Q: What surface does this minibinder cover on its target, bacterial holo-[acyl-carrier-protein] synthase?

A: It covers a mostly helical patch with a loop at one edge, where arginines and histidines lie among hydrophobic side chains.

Q: The target sequence is: MIHGIGTDIVQIERVQRSLDRHGARFAARILAASERDGFAASRDPARFLAKRFAAKEAFGKALGTGVAIPATLHAVAVDHDERGKPLYCYGTALAGFLAERGLSAHLSLTDEVDYVVAFALIEKR

The starting binder, 65 residues long, is: RVNYEDLSNDEVDQEYWAFTQILREARAELQVEGLDEEERRSLRDDIRSAEENIEDLEEIQRRRQ

Predicted starting complex, target first:
Amino acid sequence: MIHGIGTDIVQIERVQRSLDRHGARFAARILAASERDGFAASRDPARFLAKRFAAKEAFGKALGTGVAIPATLHAVAVDHDERGKPLYCYGTALAGFLAERGLSAHLSLTDEVDYVVAFALIEKR
Amino acid sequence: RVNYEDLSNDEVDQEYWAFTQILREARAELQVEGLDEEERRSLRDDIRSAEENIEDLEEIQRRRQ
Repeated sequence: MIHGIGTDIVQIERVQRSLDRHGARFAARILAASERDGFAASRDPARFLAKRFAAKEAFGKALGTGVAIPATLHAVAVDHDERGKPLYCYGTALAGFLAERGLSAHLSLTDEVDYVVAFALIEKR
Repeated sequence: RVNYEDLSNDEVDQEYWAFTQILREARAELQVEGLDEEERRSLRDDIRSAEENIEDLEEIQRRRQ
């Protein structure tokens, strides 16, 4: 059963301007701890960050809370499987919240030169 | 101390967007259980800074409408 869906589109240049102006402070508000090494190693930090931001916004919309407790930007992380497919990972509190409610989330990410689009689908067992 | 008067309307809107994201996330994180004193102080500083900058940017937006 579908609990909800969410989409978000992010202009990469908007993120680049924020990184240029605010630096690490801006990135720190978006990135989960597990995402910081990937960000530091990225050859395109703005695109990296835009992907995480879009994915987390889409997750909040699909959940129905928006980006708020329990689904803060730090509570939701984006990781990849062995084939490079993006997937959601969670901090302990959010993982528990989802498990208690039988919720599982799916992520699809795509980007072009200027934009990132994220789609989240949350299903209930 | 940031002087926003030299920014274009698009740049002002971009700064407004950036600070509203910082403010929203910092407020949400302040509600997380188990934060230590340093984490709480950092979040409160971010909130105060974002609120001050948003106020300045909103004043410019009002004057330029």

How is each mutation judged?

A: Each candidate is compared with the current lead. All structures and effects on binding are computed from a model's assessment of the interface, not measured.

Q: What does A to Y at position 18, in the binder's first helix, do?

A: Predicted binding is much stronger, and this becomes the current lead. Alanine only grazes target S18, H22 and F26, whereas tyrosine rests against H22 and F26. Its ring probably fills room left empty beside these aromatic side chains.

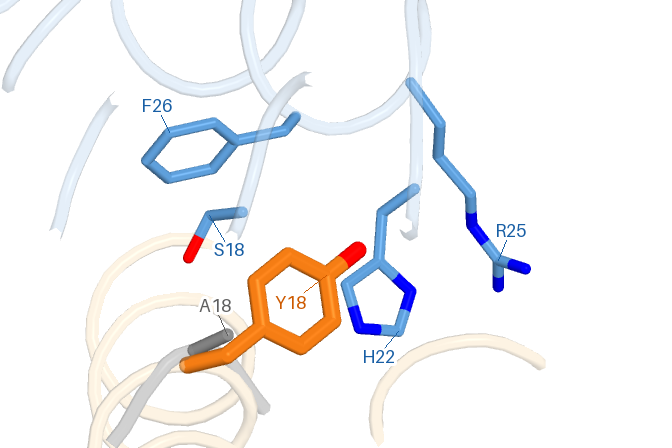
A to Y at position 18, with the old side chain gray, the new one orange, and target S18, H22, R25 and F26 blue. Only one of the repeated predictions is pictured each time, with dashes for its possible hydrogen bonds; the text counts only contacts that most of the models share.

Q: And Y to R at position 18?

A: That ranks far lower, so tyrosine stays. The model can no longer place the binder reliably. Arginine may be a poor substitute for a ring against target H22 and F26, and it brings positive charge to an already positive surface.

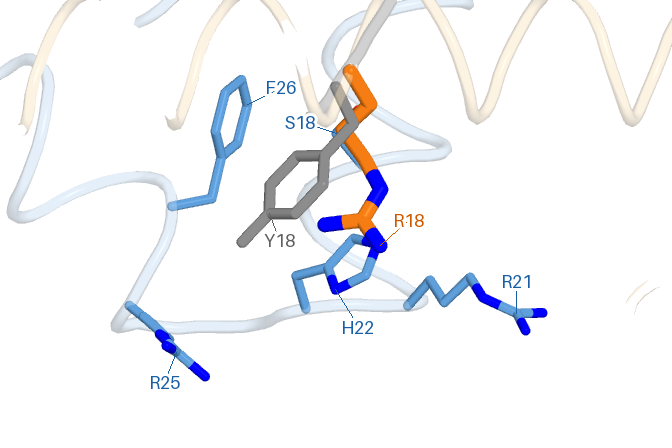
Y to R at position 18, laid onto the earlier pose, with target S18, R21, H22, R25 and F26.

Q: What about Q to R at position 14, one turn earlier?

A: It is computed to be highly unfavorable. Glutamine lies against target R14 and R17 and hydrogen-bonds to S18 and the R14 backbone. With arginine, the binding arrangement is uncertain, plausibly because those bonds are disrupted and like charges meet.

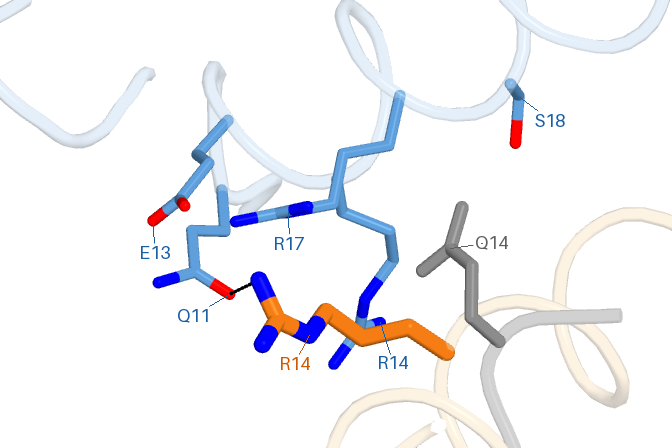
Q to R at position 14, near target R14, R17 and S18.

Q: Farther along that helix, how does E to R at position 25 fare?

A: It is expected to hurt badly. Glutamate contacts target R29 and L73 and hydrogen-bonds to the L73 backbone. Arginine keeps only the packing with L73, and repulsion from target R29 is a likely cost.

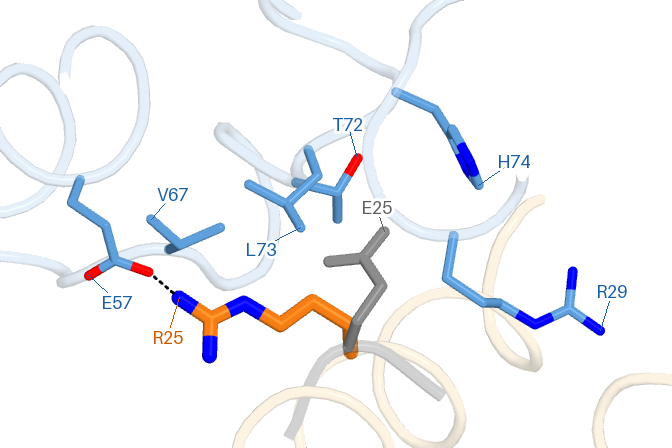
E to R at position 25, with target R29, E57 and L73 among the residues drawn.

Q: What happens with Y to I at position 18?

A: Predicted binding is much weaker. Where tyrosine meets target H22 and F26, isoleucine yields no dependable model of the complex. Hydrophobicity alone seems insufficient without the reach and flat face of a ring.

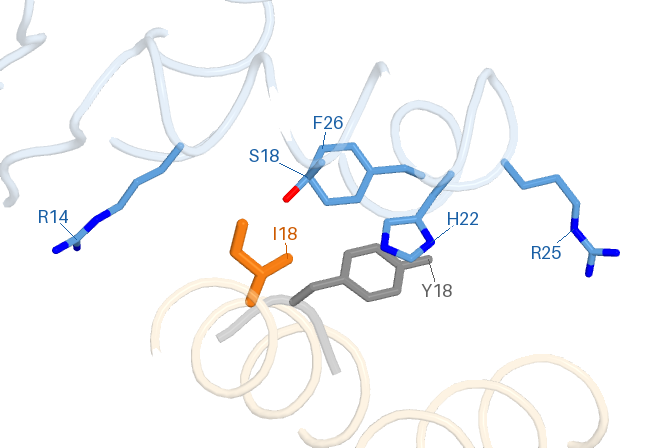
Y to I at position 18, beside target S18, H22 and F26.

Q: Next door, what about W to A at position 17?

A: This candidate ranks far below the current lead. Tryptophan spans target R14, F26 and F53, and with alanine the binder's placement becomes doubtful. A methyl group cannot cover that area, which suggests the large ring is an anchor.

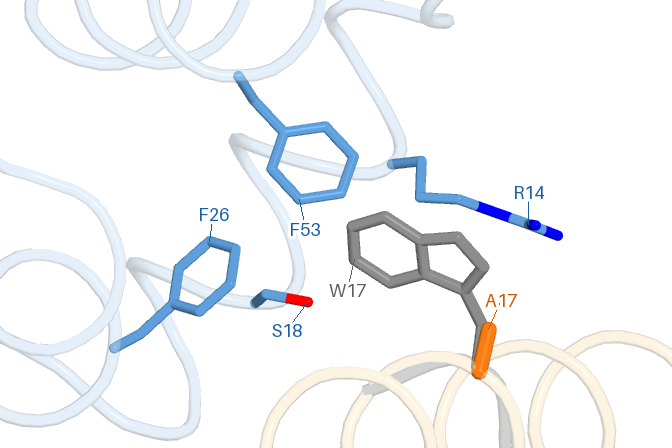
W to A at position 17, laid onto the earlier pose, with target R14, S18, F26 and F53.

Q: How does Q to Y at position 21, midway along the first helix, compare?

A: It is computed to be unfavorable. Glutamine touches target F53. Tyrosine keeps that contact, reaches F26, R29 and L73, and hydrogen-bonds to the R29 backbone. However, binder E25 loses its bond to the target L73 backbone, so the ring may gain its contacts by crowding a neighbor.

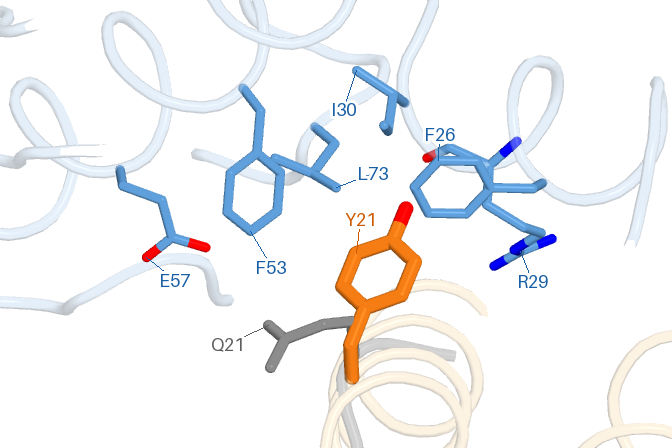
Q to Y at position 21, amid target F26, R29, F53 and L73.

Q: On the second helix, what does D to G at position 46 do?

A: Predicted binding is far weaker. Aspartate forms salt bridges with target R25 and R29, while glycine makes no lasting contact. Lost charge pairing probably explains this, though glycine can also destabilize a helix.

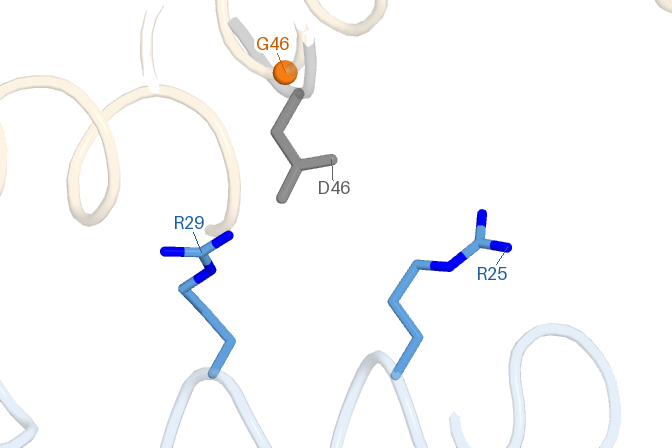
D to G at position 46, opposite target R25 and R29.

Q: And L to F at position 7, in the loop before the first helix?

A: It is expected to help, and joins Y18 in the current lead. Leucine has no stable contact, but phenylalanine lies against target R21, perhaps because a flat ring suits arginine's side chain. Binder D13 also gains a salt bridge to target R14.

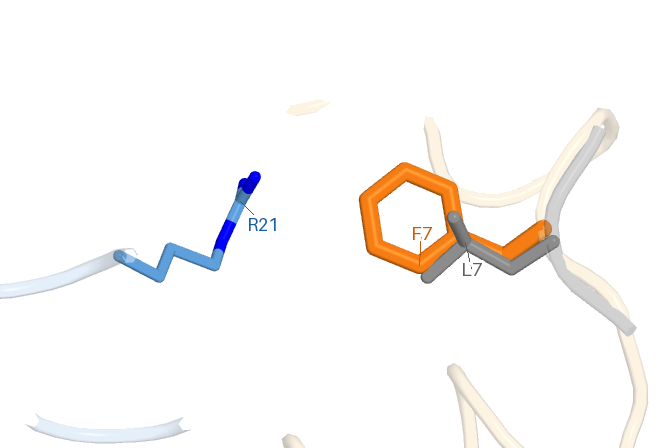
L to F at position 7, beside target R21.

Q: With F7 present, what does Y to I at position 18 give?

A: Again it ranks far lower. Without tyrosine against target H22 and F26, the model finds no trustworthy placement, so F7 apparently cannot compensate.

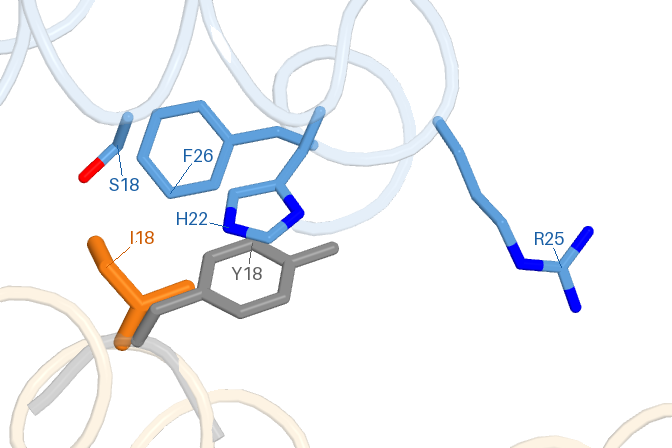
Y to I at position 18, with target S18, H22, R25 and F26.

Q: What about E to D at position 29, late in the first helix?

A: Predicted binding is weaker. Glutamate touches and hydrogen-bonds to target T72 and H74. Aspartate keeps a bond to H74 and pairs with target R29, but loses T72, while binder V32 parts from target I69. The longer side chain may hold this end closer to the target's loop.

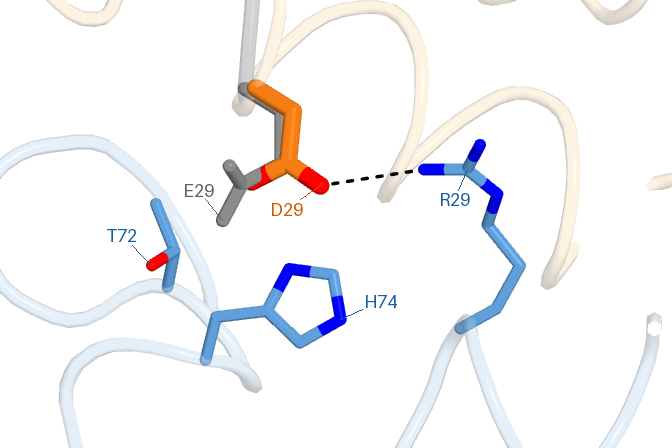
E to D at position 29, near target R29, T72 and H74.

Q: Back in the binder's loop, how does F to D at position 7 do?

A: It ranks lower. A salt bridge to target R21 replaces the ring contact, but an exposed charge pair competes with water and may be worth less than aromatic packing.

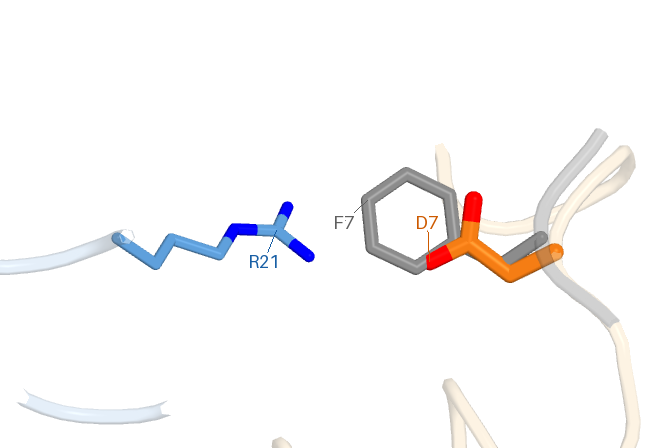
F to D at position 7, next to target R21.

Q: And F to V at position 7?

A: That is computed to be strongly unfavorable, so F7 stays. Valine hardly reaches target R21, and the binder shifts. Binder V2 now meets target R21 and H22, and E11 replaces D10 in pairing with target R17. Binder D13 loses its salt bridge to target R14, and Q14 its bond to that residue's backbone. The ring may help keep this end seated.

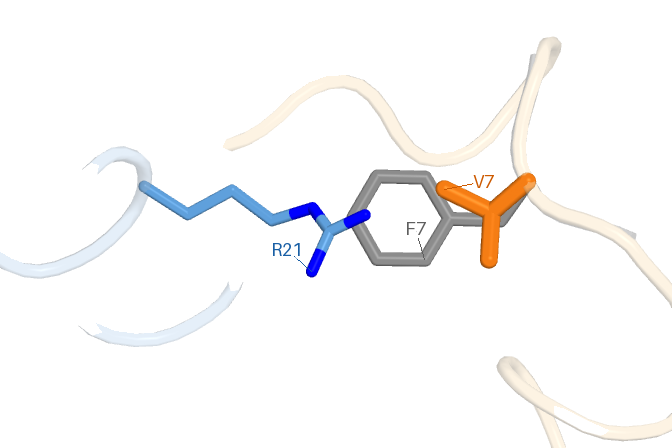
F to V at position 7, with the old binder laid onto the new pose beside target R21.

Q: What does I to L at position 22, in the first helix, change?

A: Predicted binding is about the same, and isoleucine stays. Either side chain rests against target R29. Binder D13 loses its salt bridge to target R14, which suggests that pairing matters little.

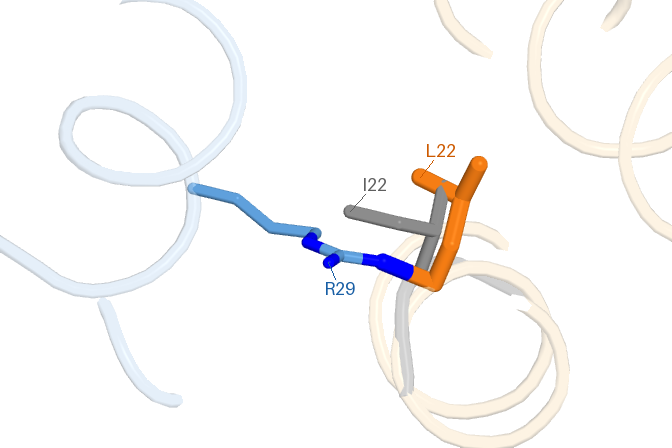
I to L at position 22, alongside target R29.

Q: What about E to I at position 25?

A: It is expected to help greatly, and enters the current lead alongside F7 and Y18. Isoleucine still contacts target R29 and L73, though the backbone hydrogen bond is gone. Binder S42 and L43 now engage target R29, and Y18 reaches target S18, while the links from D13 to target R14 and from R24 to target V67 drop away. Since glutamate and arginine both rank lower, this site seems to prefer a nonpolar side chain and to tolerate positive charge least.

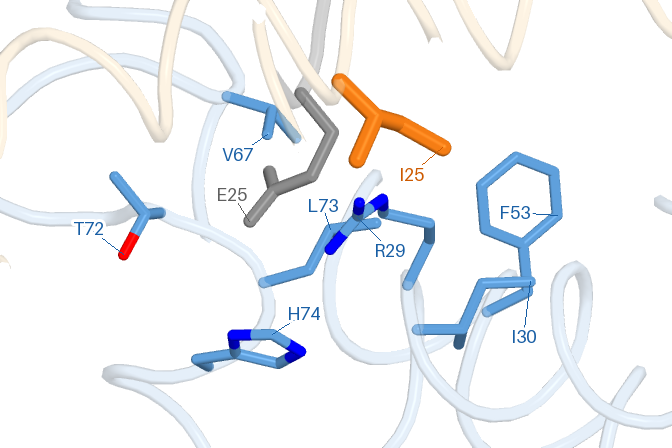
E to I at position 25, surrounded by target residues including R29, I30, F53 and L73.

Q: How does E to R at position 59, in the second helix, turn out?

A: It is computed to be roughly neutral and is not kept. Neither side chain makes steady contact with the target, which probably explains why reversing the charge matters so little.

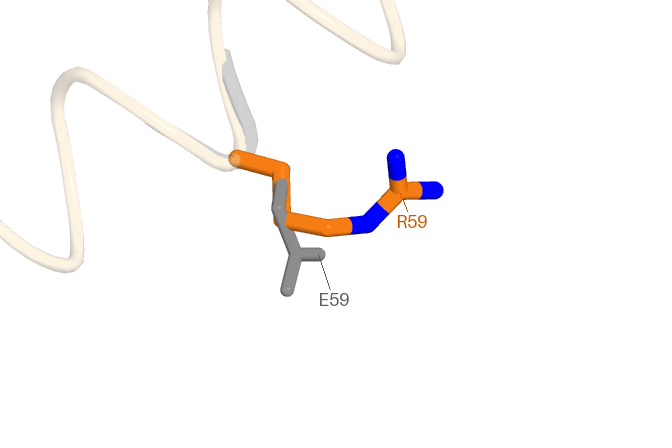
E to R at position 59, with no target residue close enough to draw.

Q: And D to Q at position 10, early in the first helix?

A: It ranks about level, so aspartate stays. Its salt bridge with target R17 gives way to simple packing, and binder Q14 loses a hydrogen bond to target R14. The contacts do not show why these losses cost so little.

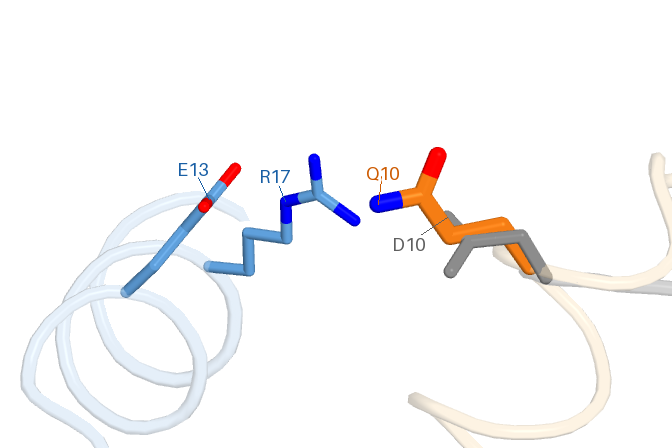
D to Q at position 10, near target E13 and R17.

Q: Which candidate ranks highest overall?

A: The one combining A to Y at position 18, L to F at position 7 and E to I at position 25. Its predicted binding is far stronger than the starting binder's, and its interface is modelled with confidence.

Its sequence is: RVNYEDFSNDEVDQEYWYFTQILRIARAELQVEGLDEEERRSLRDDIRSAEENIEDLEEIQRRRQ

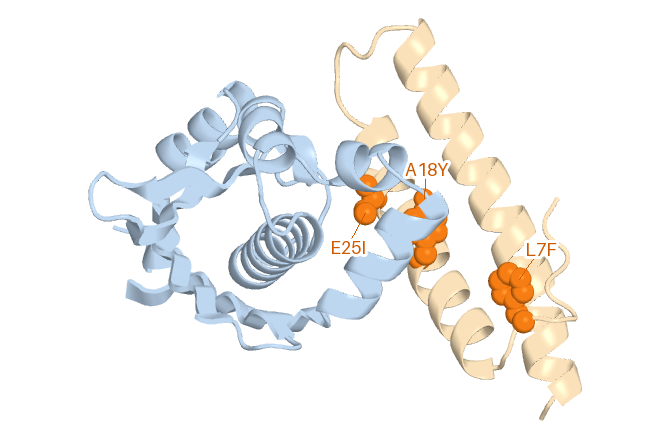
The whole final complex, with the target pale blue, the binder pale orange, and side chains that differ from the start as orange spheres.

Q: So what does this target want from a binder?

A: The predictions favor large aromatics at the center, with W17 against target R14, F26 and F53, and Y18 against target H22 and F26. They also favor nonpolar I25 beside target R29 and L73, and a ring at position 7 against target R21. Around these, they prefer Q14 for hydrogen bonds to target R14 and S18, E29 for its reach near target H74, and acidic D46 for target R25 and R29. Positions 10, 22 and 59 tolerate the mutations tried.

They argue against arginine at positions 14, 18 and 25, against giving up the rings at 7, 17 and 18, and against tyrosine at 21, aspartate at 29 or glycine at 46. Even on this arginine-rich surface, a new salt bridge or added contact does not guarantee stronger predicted binding.